# A minibinder for aminodeoxychorismate/anthranilate synthase component II

The target was aminodeoxychorismate/anthranilate synthase component II from Flavobacteriales.

Target sequence: MQQILLIDNFDSFTYNVKHYLTSLGAQVQVVRNNVEILNLSDYDKIVLSPGPGLPADAGRMMSLIREIGGEIPVLGICLGMQAISVHLGGEIFNQENVKHGVQESVSCGDSELFRGLPNEIEVGLYHSWAVKEHSNYSVTARSASGAIMAIENTEQKLYGVQFHPESIMTPNGMEILENFLRLR

Starting binder sequence: QLTRAEKYMRRLGFSADQIKKFKEMIKNPDVDFEKPEDQQLLKKIGIPAAKAWIAYLAQLEEDSLNQ

Structure prediction before any mutation:
Amino acid sequence: MQQILLIDNFDSFTYNVKHYLTSLGAQVQVVRNNVEILNLSDYDKIVLSPGPGLPADAGRMMSLIREIGGEIPVLGICLGMQAISVHLGGEIFNQENVKHGVQESVSCGDSELFRGLPNEIEVGLYHSWAVKEHSNYSVTARSASGAIMAIENTEQKLYGVQFHPESIMTPNGMEILENFLRLR
Amino acid sequence: QLTRAEKYMRRLGFSADQIKKFKEMIKNPDVDFEKPEDQQLLKKIGIPAAKAWIAYLAQLEEDSLNQ
């Protein structure tokens, strides 16, 4: 049974993520982003929740990503993806078109997160901030307008999605979470 | 016509009858699928316990989107 640390960035749906991971057979410990993690070796994988605001204002999340140091696979959801981008030297920006409660189609690229999925999937979006391309990570999914929807750096075991796999607007979200749990 | 949450429940394997009974069950604001009483209700409806929390959260999200 995998031990998953789920960092709660004070998001109203963090426990949706917990319940989805639990239904896939994981044991999930939820910890707020302002709590120090003493024993990273207790966990097989880490999930960073959505949340309000910017990565720099999300408690200890940025320092946690640094402390992990590429030793443990990390999935960042929405705010969590933005944190991964910033950690890798990328930039985030405020979009002119806020995506809040919107369903869009995205093209899935070559990633283990999308194993067994259709080339295009529907996803739920609840964000105003987006990430830019950067040489330290690959873009693994895009919307039809070209917006970045997933990134990864497999050498550092960092995976991010801009959309919400925990949303009813993301029908393949459970499969994406399952694929994350299957990463070695 | 099915709502987004009901479509999601169908993807989880719920029949139309199970969706109807489950939605009646979760009108109780104190529902807790860790409790034996609620687990027995799920068994009577024929809903897998592992899916109950996900189905509940799908309905809560639907309700939120309609506000």
């Amino acid at each position: 049974m995998q031990q998953i640390l789920l960092i709660d960035n004070f998001d109203s749906f963090t426990y949706n993520v917990k319940h989805y991971l639990t239904s896939l057979g994981a044991q999930v410990q939820v910890v707020r982003n302002n709590v120090e993690i003493l024993n990273l070796s207790d966990y097989d994988k880490i999930v960073l929740s959505p949340g309000p605001g910017l990565p720099a204002d999300a408690g200890r999340m940025m320092s946690l990503i640094r402390e992990i140091g590429g030793e443990i696979p990390v999935l960042g959801i929405c705010l969590g993806m933005q944190a991964i981008s910033v950690h890798l030297g990328g930039e985030i920006f405020n979009q002119e078109n806020v995506k809040h409660g919107v369903q869009e189609s995205v093209s899935c690229g070559d990633s283990e997160l999308f194993r067994g999925l259709p080339n295009e999937i529907e996803v739920g979006l609840y964000h105003s901030w987006a990430v830019k391309e950067h040489s330290n990570y690959s873009v693994t999914a895009r919307s039809a307008s070209g917006a970045i929807m997933a990134i990864e750096n497999t050498e550092q075991k960092l995976y991010g999605v801009q959309f919400h796999p925990e949303s009813i607007m993301t029908p393949n979200g459970m499969e994406i979470l399952e694929n994350f749990l299957r990463l070695r | 016509q099915l709502t987004r949450a009901e479509k999601y429940m169908r993807r989880l394997g719920f029949s139309a009858d199970q969706i109807k009974k489950f939605k009646e069950m979760i009108k109780n604001p104190d529902v807790d699928f860790e409790k034996p009483e609620d687990q027995q209700l799920l068994k009577k409806i024929g809903i897998p316990a592992a899916k109950a929390w996900i189905a509940y959260l799908a309905q809560l999200e639907e309700d939120s989107l309609n506000q």

All structures and binding effects described here were predicted by computation, and none was measured.

## The helices facing target Ile168 and His19

The E61D mutant was predicted to engage the target far more weakly than the starting design, which remained the baseline. Binder Glu61, on helix 4, had hydrogen-bonded to target Tyr126, Ser167 and the backbone of Ile168, while packing against the latter two residues. The mutant could not be placed reliably on the target. Aspartate kept the charge but was one methylene shorter, which suggested that the carboxylate needed its full reach.

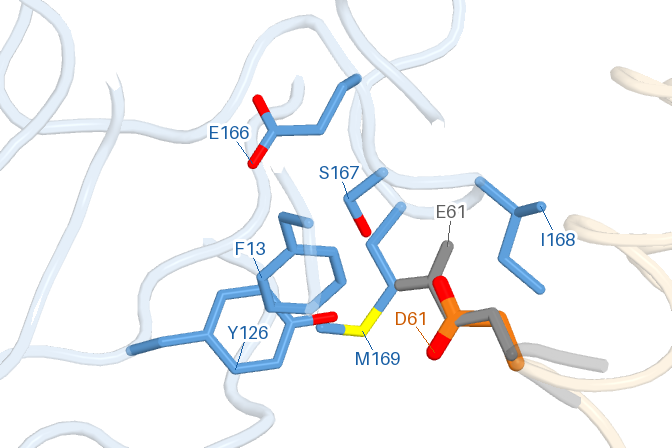
E61D, with the old side chain in gray, the new one in orange and target residues, including Tyr126, Ser167 and Ile168, in blue. These views use one predicted model apiece and draw its polar contacts as dashes; some don't hold up in repeat predictions, and the text doesn't count them.

The Y8M mutant was classed as strongly affinity-reducing in the prediction and was dropped. Binder Tyr8, on helix 1, had rested against target Ile168, and with methionine no dependable binding arrangement emerged. Hydrophobic character alone was apparently not enough at this position.

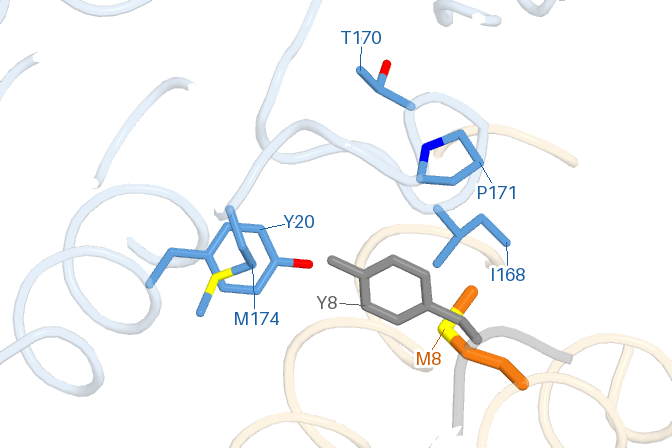
Y8M laid onto the baseline pose, near target Tyr20, Ile168 and Pro171.

The W53T change seemed to hurt predicted binding badly, so tryptophan stayed. Binder Trp53, on helix 4, had lain against target His19, whereas the threonine mutant's position on the target was uncertain. A small, branched side chain probably could not replace the broad face that the indole offered to the histidine.

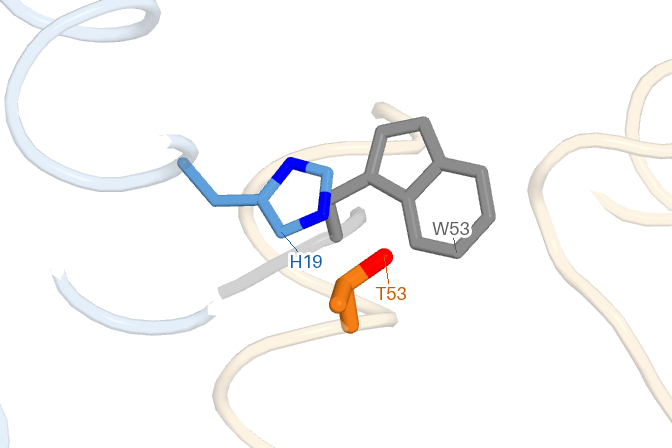
W53T beside target His19.

For L57Y, the prediction was much stronger binding, and this mutant became the baseline. Binder Leu57, on helix 4, had touched target Asn16 and His19. Tyrosine kept both contacts and added target Phe13 and Tyr15. The larger ring plausibly covered an aromatic patch, spanning a target helix and its preceding loop, that leucine had left unused.

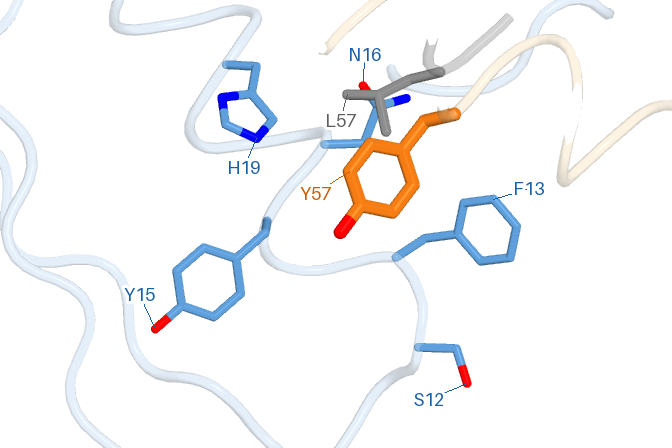
L57Y among target Phe13, Tyr15, Asn16 and His19.

## Helix 4 and the loop at binder position 15

The S15N/A50D/W53Y mutant's modelled engagement with the target faded, and none of its mutations was kept. Binder position 15, in a loop, had no lasting target contact as either serine or asparagine. On helix 4, Asp50 grazed target Ser23 where alanine had made no steady contact, and Tyr53 preserved the packing against target His19. Binder Arg4 also gained contact with target Ile168. These contacts did not explain the decline, which could not be assigned to any one mutation.

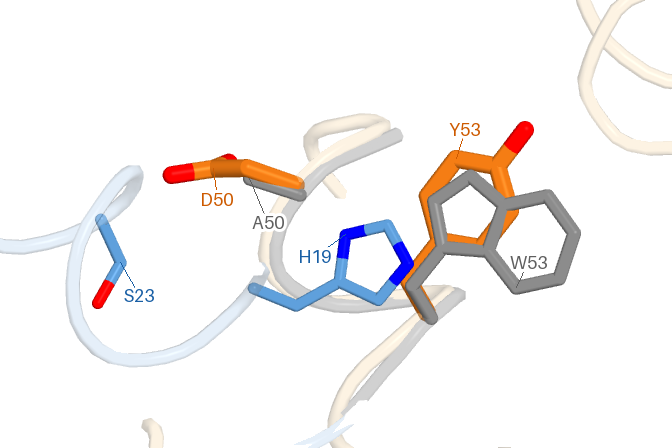
W53Y and A50D with target His19 and Ser23.

The prediction classed Y57F as affinity-reducing, so binder Tyr57 was retained. Phenylalanine met the same target residues: Phe13, Tyr15, Asn16 and His19. Elsewhere, binder Glu61 lost the packing it had in the baseline against target Phe13, while binder Arg4 picked up target Ile168 and Met169. No hydrogen bond to the target had been seen for the tyrosine hydroxyl, so a small shift in the binder's seating was one possible cause.

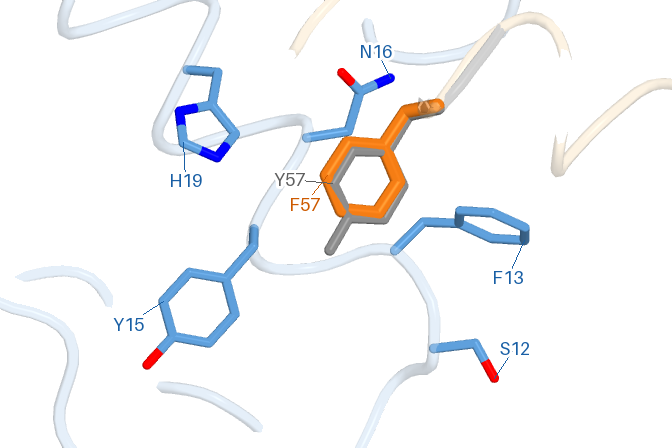
Y57F with target Phe13, Tyr15, Asn16 and His19.

The R4F/A58I/L65I combination appeared to do great harm to predicted binding and was discarded. In the baseline, binder Arg4 on helix 1 and Ala58 on helix 4 had only brushed target Ile168, while binder Leu65 had packed against target Gly101, Tyr126 and Met169. The mutant yielded no trustworthy complex. Crowding near Ile168 or altered branching at position 65 might have been responsible, but their effects were not separated.

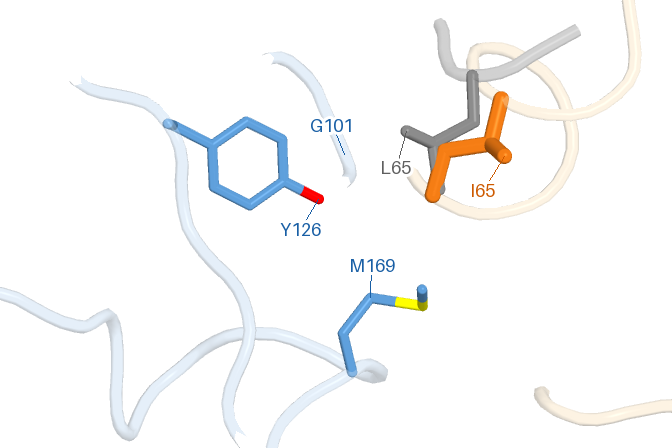
L65I with target Gly101, Tyr126 and Met169.

Examined alone, S15N was predicted to reduce binding sharply, and the baseline stood. Binder Ser15 had made no steady contact with the target, yet the mutant lacked a well-defined bound position. The contacts offered no explanation, particularly since the same mutation had allowed a defined complex within S15N/A50D/W53Y.

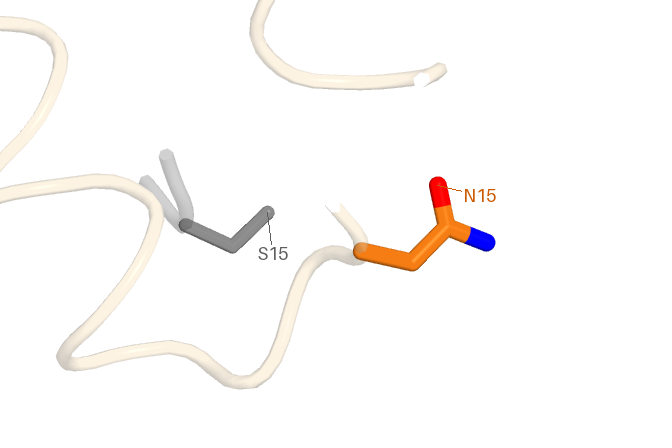
S15N laid onto the baseline pose, with no target residue near enough to be drawn.

## Around target Tyr20 and the Ser167 loop

With A58F, engagement with the target was expected to fall steeply, and alanine was kept. Binder Ala58 had scarcely reached target Ile168, whereas phenylalanine packed against target Tyr20, Ser167 and Ile168. Binder Arg4 also gained packing on Ile168, but binder Arg11 lost its packing on target Pro171, as did binder Leu65 on target Tyr126. The ring may have acted as a wedge, making local contacts at the expense of the surrounding fit.

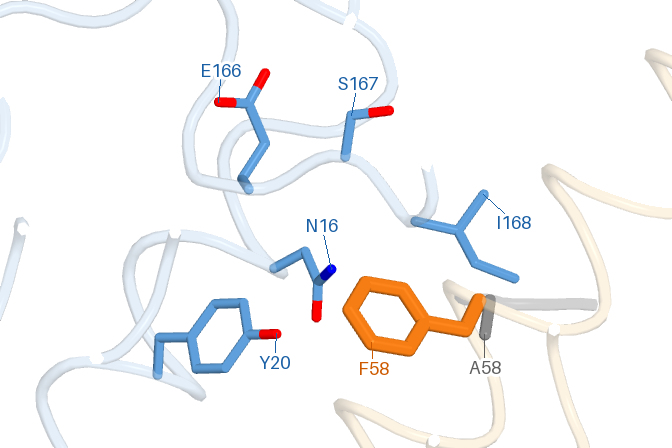
A58F with target Tyr20, Ser167 and Ile168.

The Y8Q mutant was classed as affinity-enhancing in the prediction and became the baseline, carrying L57Y with it. Binder Tyr8 had by then been hydrogen-bonding to target Tyr20 as well as touching target Ile168. Glutamine kept the hydrogen bond and gave up the packing. Binder Arg4 settled against target Ile168 and Met169, and binder Ala50 against target Ser23, although binder Arg11 lost its hydrogen bond to the backbone of target Pro171. Together with Y8M, which was made in a different background, this suggested that a polar partner for Tyr20 mattered more here than hydrophobic bulk.

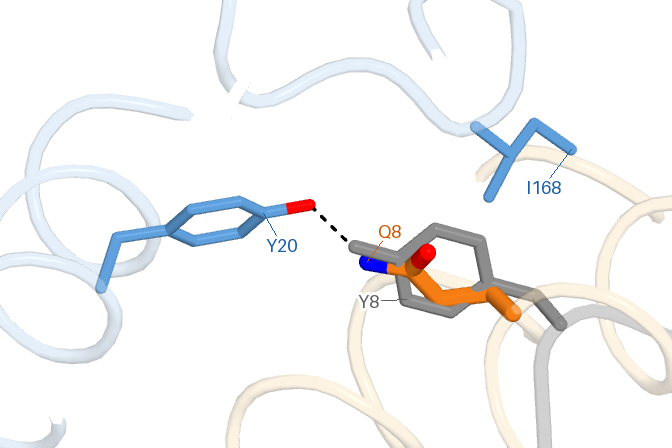
Y8Q with target Tyr20 and Ile168.

The R4L/K7R/S64R changes seemed to hurt severely in the model and were not carried forward. Binder Arg4 had hydrogen-bonded to target Gln103 and leaned on target Ile168 and Met169. Binder Lys7 on helix 1 and Ser64 on helix 4 had no persistent partners across the interface. The mutant could not be positioned with confidence, and although only Arg4 had contacts to lose, any of the mutations could have contributed.

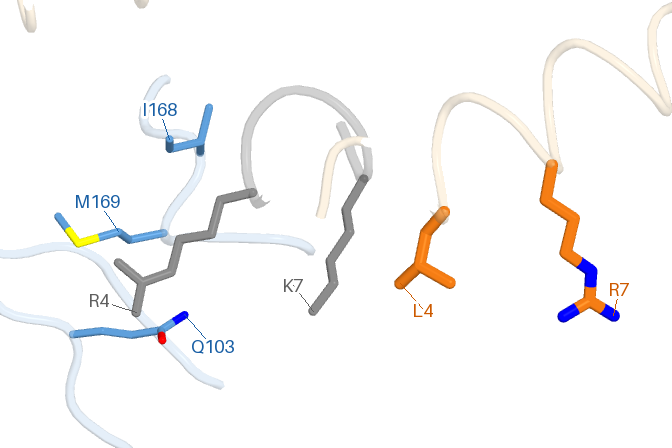
R4L and K7R laid onto the baseline pose, near target Gln103, Ile168 and Met169.

For E61I, the predicted verdict was much weaker binding, so glutamate remained. Isoleucine retained only the contact with target Phe13, losing the hydrogen bonds and packing that binder Glu61 had made with target Tyr126, Ser167 and Ile168. Binder Ala58 gained packing on Ile168, but binder Arg4 slipped off target Met169 and binder Tyr57 off target Tyr15. Taken with E61D, the result implied that this site needed both hydrogen-bond acceptors and the length to deliver them.

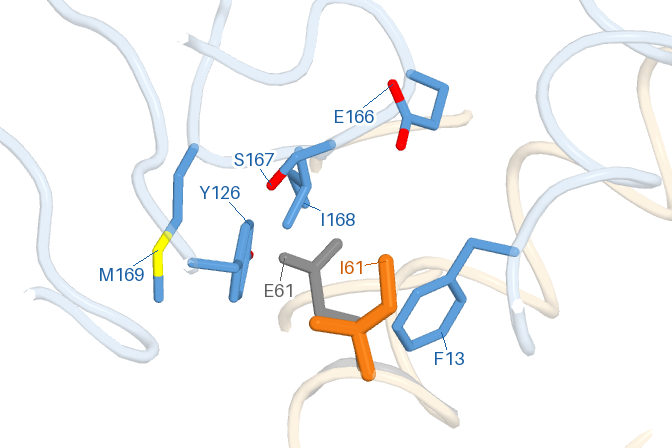
E61I with target Phe13, Tyr126, Ser167 and Ile168.

The I54N mutant's computed hold on the target weakened greatly, leaving the baseline unchanged. Binder Ile54, on helix 4, had nestled against target His19 and Tyr20, and the asparagine mutant had no reliable placement. A polar amide was probably a poor substitute for a hydrocarbon surface against those rings.

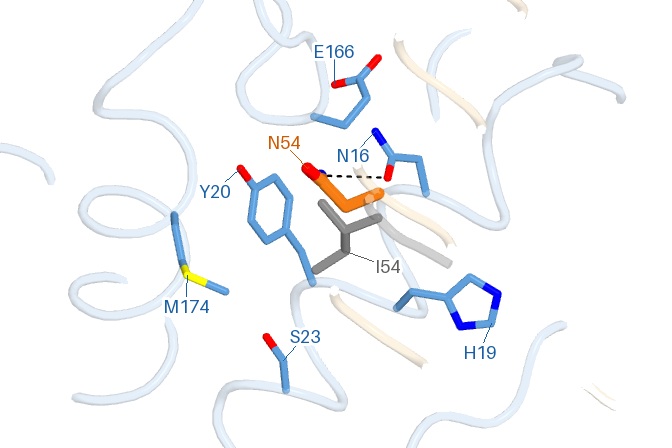
I54N with target Asn16, His19, Tyr20 and Ser23.

The prediction classed R4W/L12Y/E61F as strongly affinity-reducing, and it was set aside. It replaced binder Arg4, which had contacted target Gln103, Ile168 and Met169; binder Leu12 on helix 1, which had skimmed target Met174; and the hydrogen-bonding Glu61. No convincing complex resulted. Loss of the carboxylate was a likely contributor, given the single mutants at position 61, though the other new rings might also have interfered.

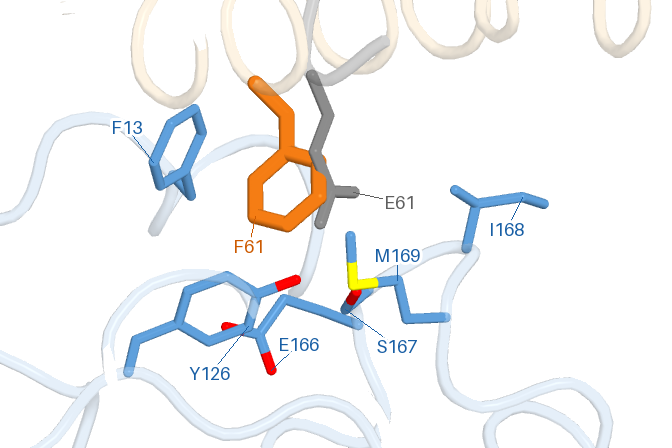
E61F with target Phe13, Tyr126, Ser167 and Ile168.

## The flanks at target Thr22 and Pro171

The R4L/P48G/A50E combination seemed to help predicted binding, and all three mutations joined Y8Q/L57Y in the baseline. Where binder Ala50 had touched target Ser23, Glu50 hydrogen-bonded to target His19 and packed against target Thr22. Binder Leu4 kept the contact with target Ile168 but relinquished Gln103 and Met169. Binder loop position 48 made no steady contact before or after.

On helix 1, binder Gln8 gained packing against target Ile168, and binder Arg11 formed a hydrogen bond to that residue's backbone. The glutamate's reach to the histidine was a plausible source of the gain, but a reseated helix 1 or a more flexible loop could also have mattered. Since R4L had also appeared in a rejected combination, its own effect remained unknown.

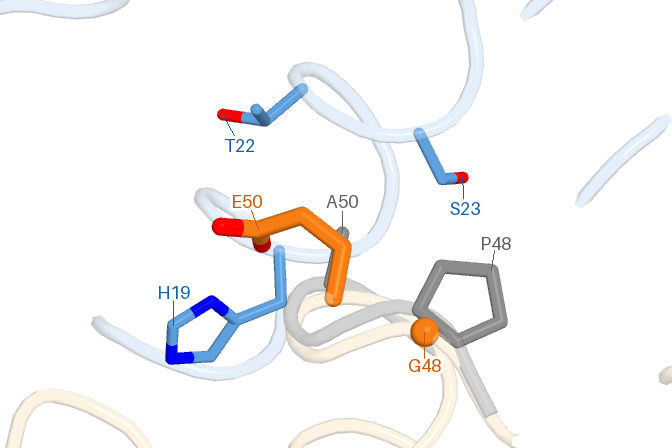
A50E and P48G with target His19, Thr22 and Ser23.

When R11F was examined, the prediction was reduced binding, and arginine stayed. Binder Arg11 had hydrogen-bonded to the backbone of target Ile168 and rested on target Pro171. Phenylalanine exchanged both for packing against target Met174, and binder Gln8 lost its contact with Ile168. The new hydrophobic contact apparently did not compensate for a long, flexible donor able to reach the target's main chain.

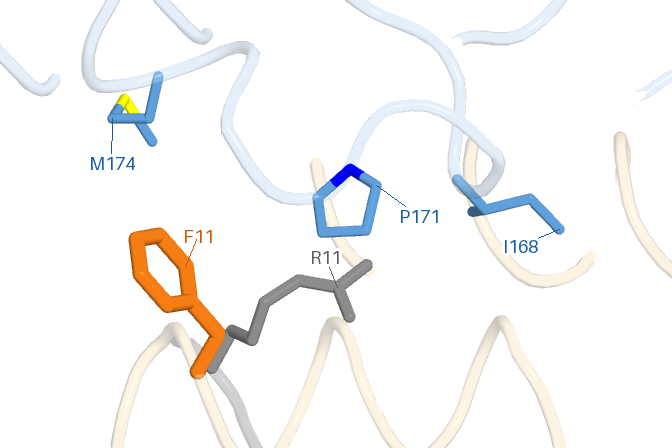
R11F with target Ile168, Pro171 and Met174.

## The patch at target Phe13 and Tyr15

The Y57L mutant was predicted to engage the target far less well than the baseline, and the reversion was rejected. Binder Tyr57 had spanned target Phe13, Tyr15, Asn16 and His19, while leucine left the bound arrangement unresolved. This supported the value of a ring here, although the contacts did not explain why leucine had permitted a defined complex in the starting design.

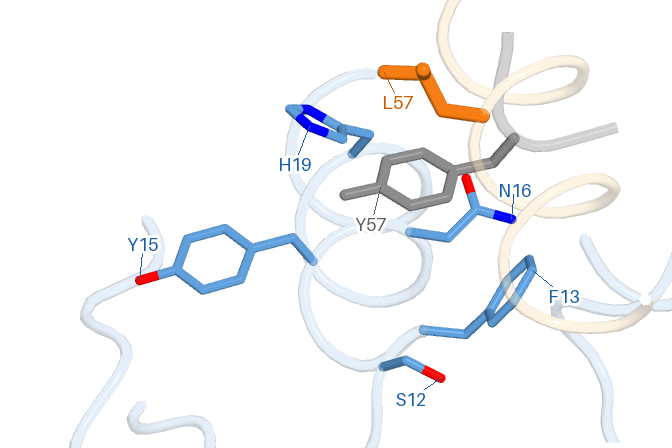
Y57L laid onto the baseline pose, near target Phe13, Tyr15, Asn16 and His19.

Tried again on this baseline, Y57F was classed as roughly affinity-neutral in the prediction, and tyrosine was kept. Phenylalanine again preserved the packing against target Phe13, Tyr15, Asn16 and His19. This time binder Glu61 did not lose its contact with Phe13, which might account for the difference from the earlier result. The ring seemed to supply most of the benefit, with the hydroxyl's value depending on the rest of the binder.

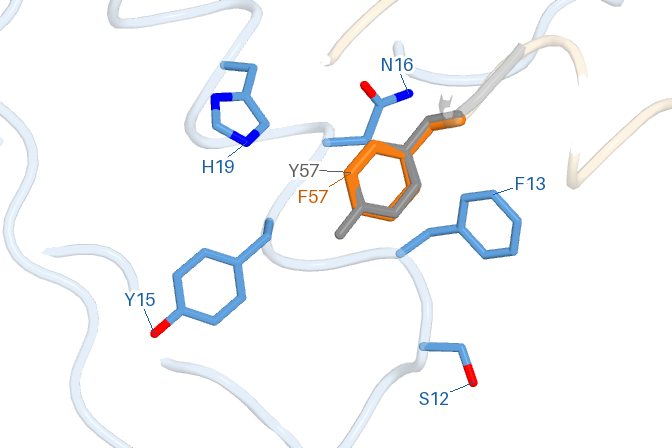
Y57F beside target Phe13, Tyr15, Asn16 and His19.

## The interface as a whole

The best design carried R4L/Y8Q/P48G/A50E/L57Y. It was predicted to bind far better than the starting design, and its interface was modelled with confidence.

Final binder sequence: QLTLAEKQMRRLGFSADQIKKFKEMIKNPDVDFEKPEDQQLLKKIGIGAEKAWIAYYAQLEEDSLNQ

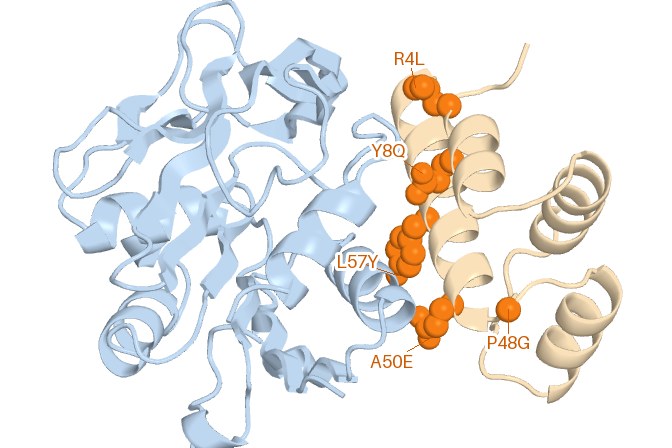
The whole final complex, with the target in pale blue, the binder in pale orange and side chains that differ from the start as orange spheres.

The predictions favored an interface carried mainly by binder helix 4. Its polar anchor was a glutamate at position 61, long enough to hydrogen-bond to target Tyr126, Ser167 and the Ile168 backbone. Position 57 called for an aromatic ring across target Phe13, Tyr15, Asn16 and His19, with tyrosine the more consistent choice. A broad ring at 53 covered target His19, and a hydrophobic isoleucine at 54 met His19 and Tyr20. Binder Glu50 reached target His19 and Thr22, and binder Leu65 covered target Gly101, Tyr126 and Met169, although neither position was varied alone.

On helix 1, the predictions favored glutamine at 8 as a partner for target Tyr20, and arginine at 11 to reach the target backbone at Ile168. Leucine at 4 was accommodated against Ile168 as part of a combination. They disfavored a shorter or nonpolar residue at 61, loss of the ring at 53 or 57, asparagine at 54, methionine at 8, and phenylalanine at 11 or 58, even where it made new contacts. They also favored keeping binder Ser15, despite its lack of any steady contact with the target.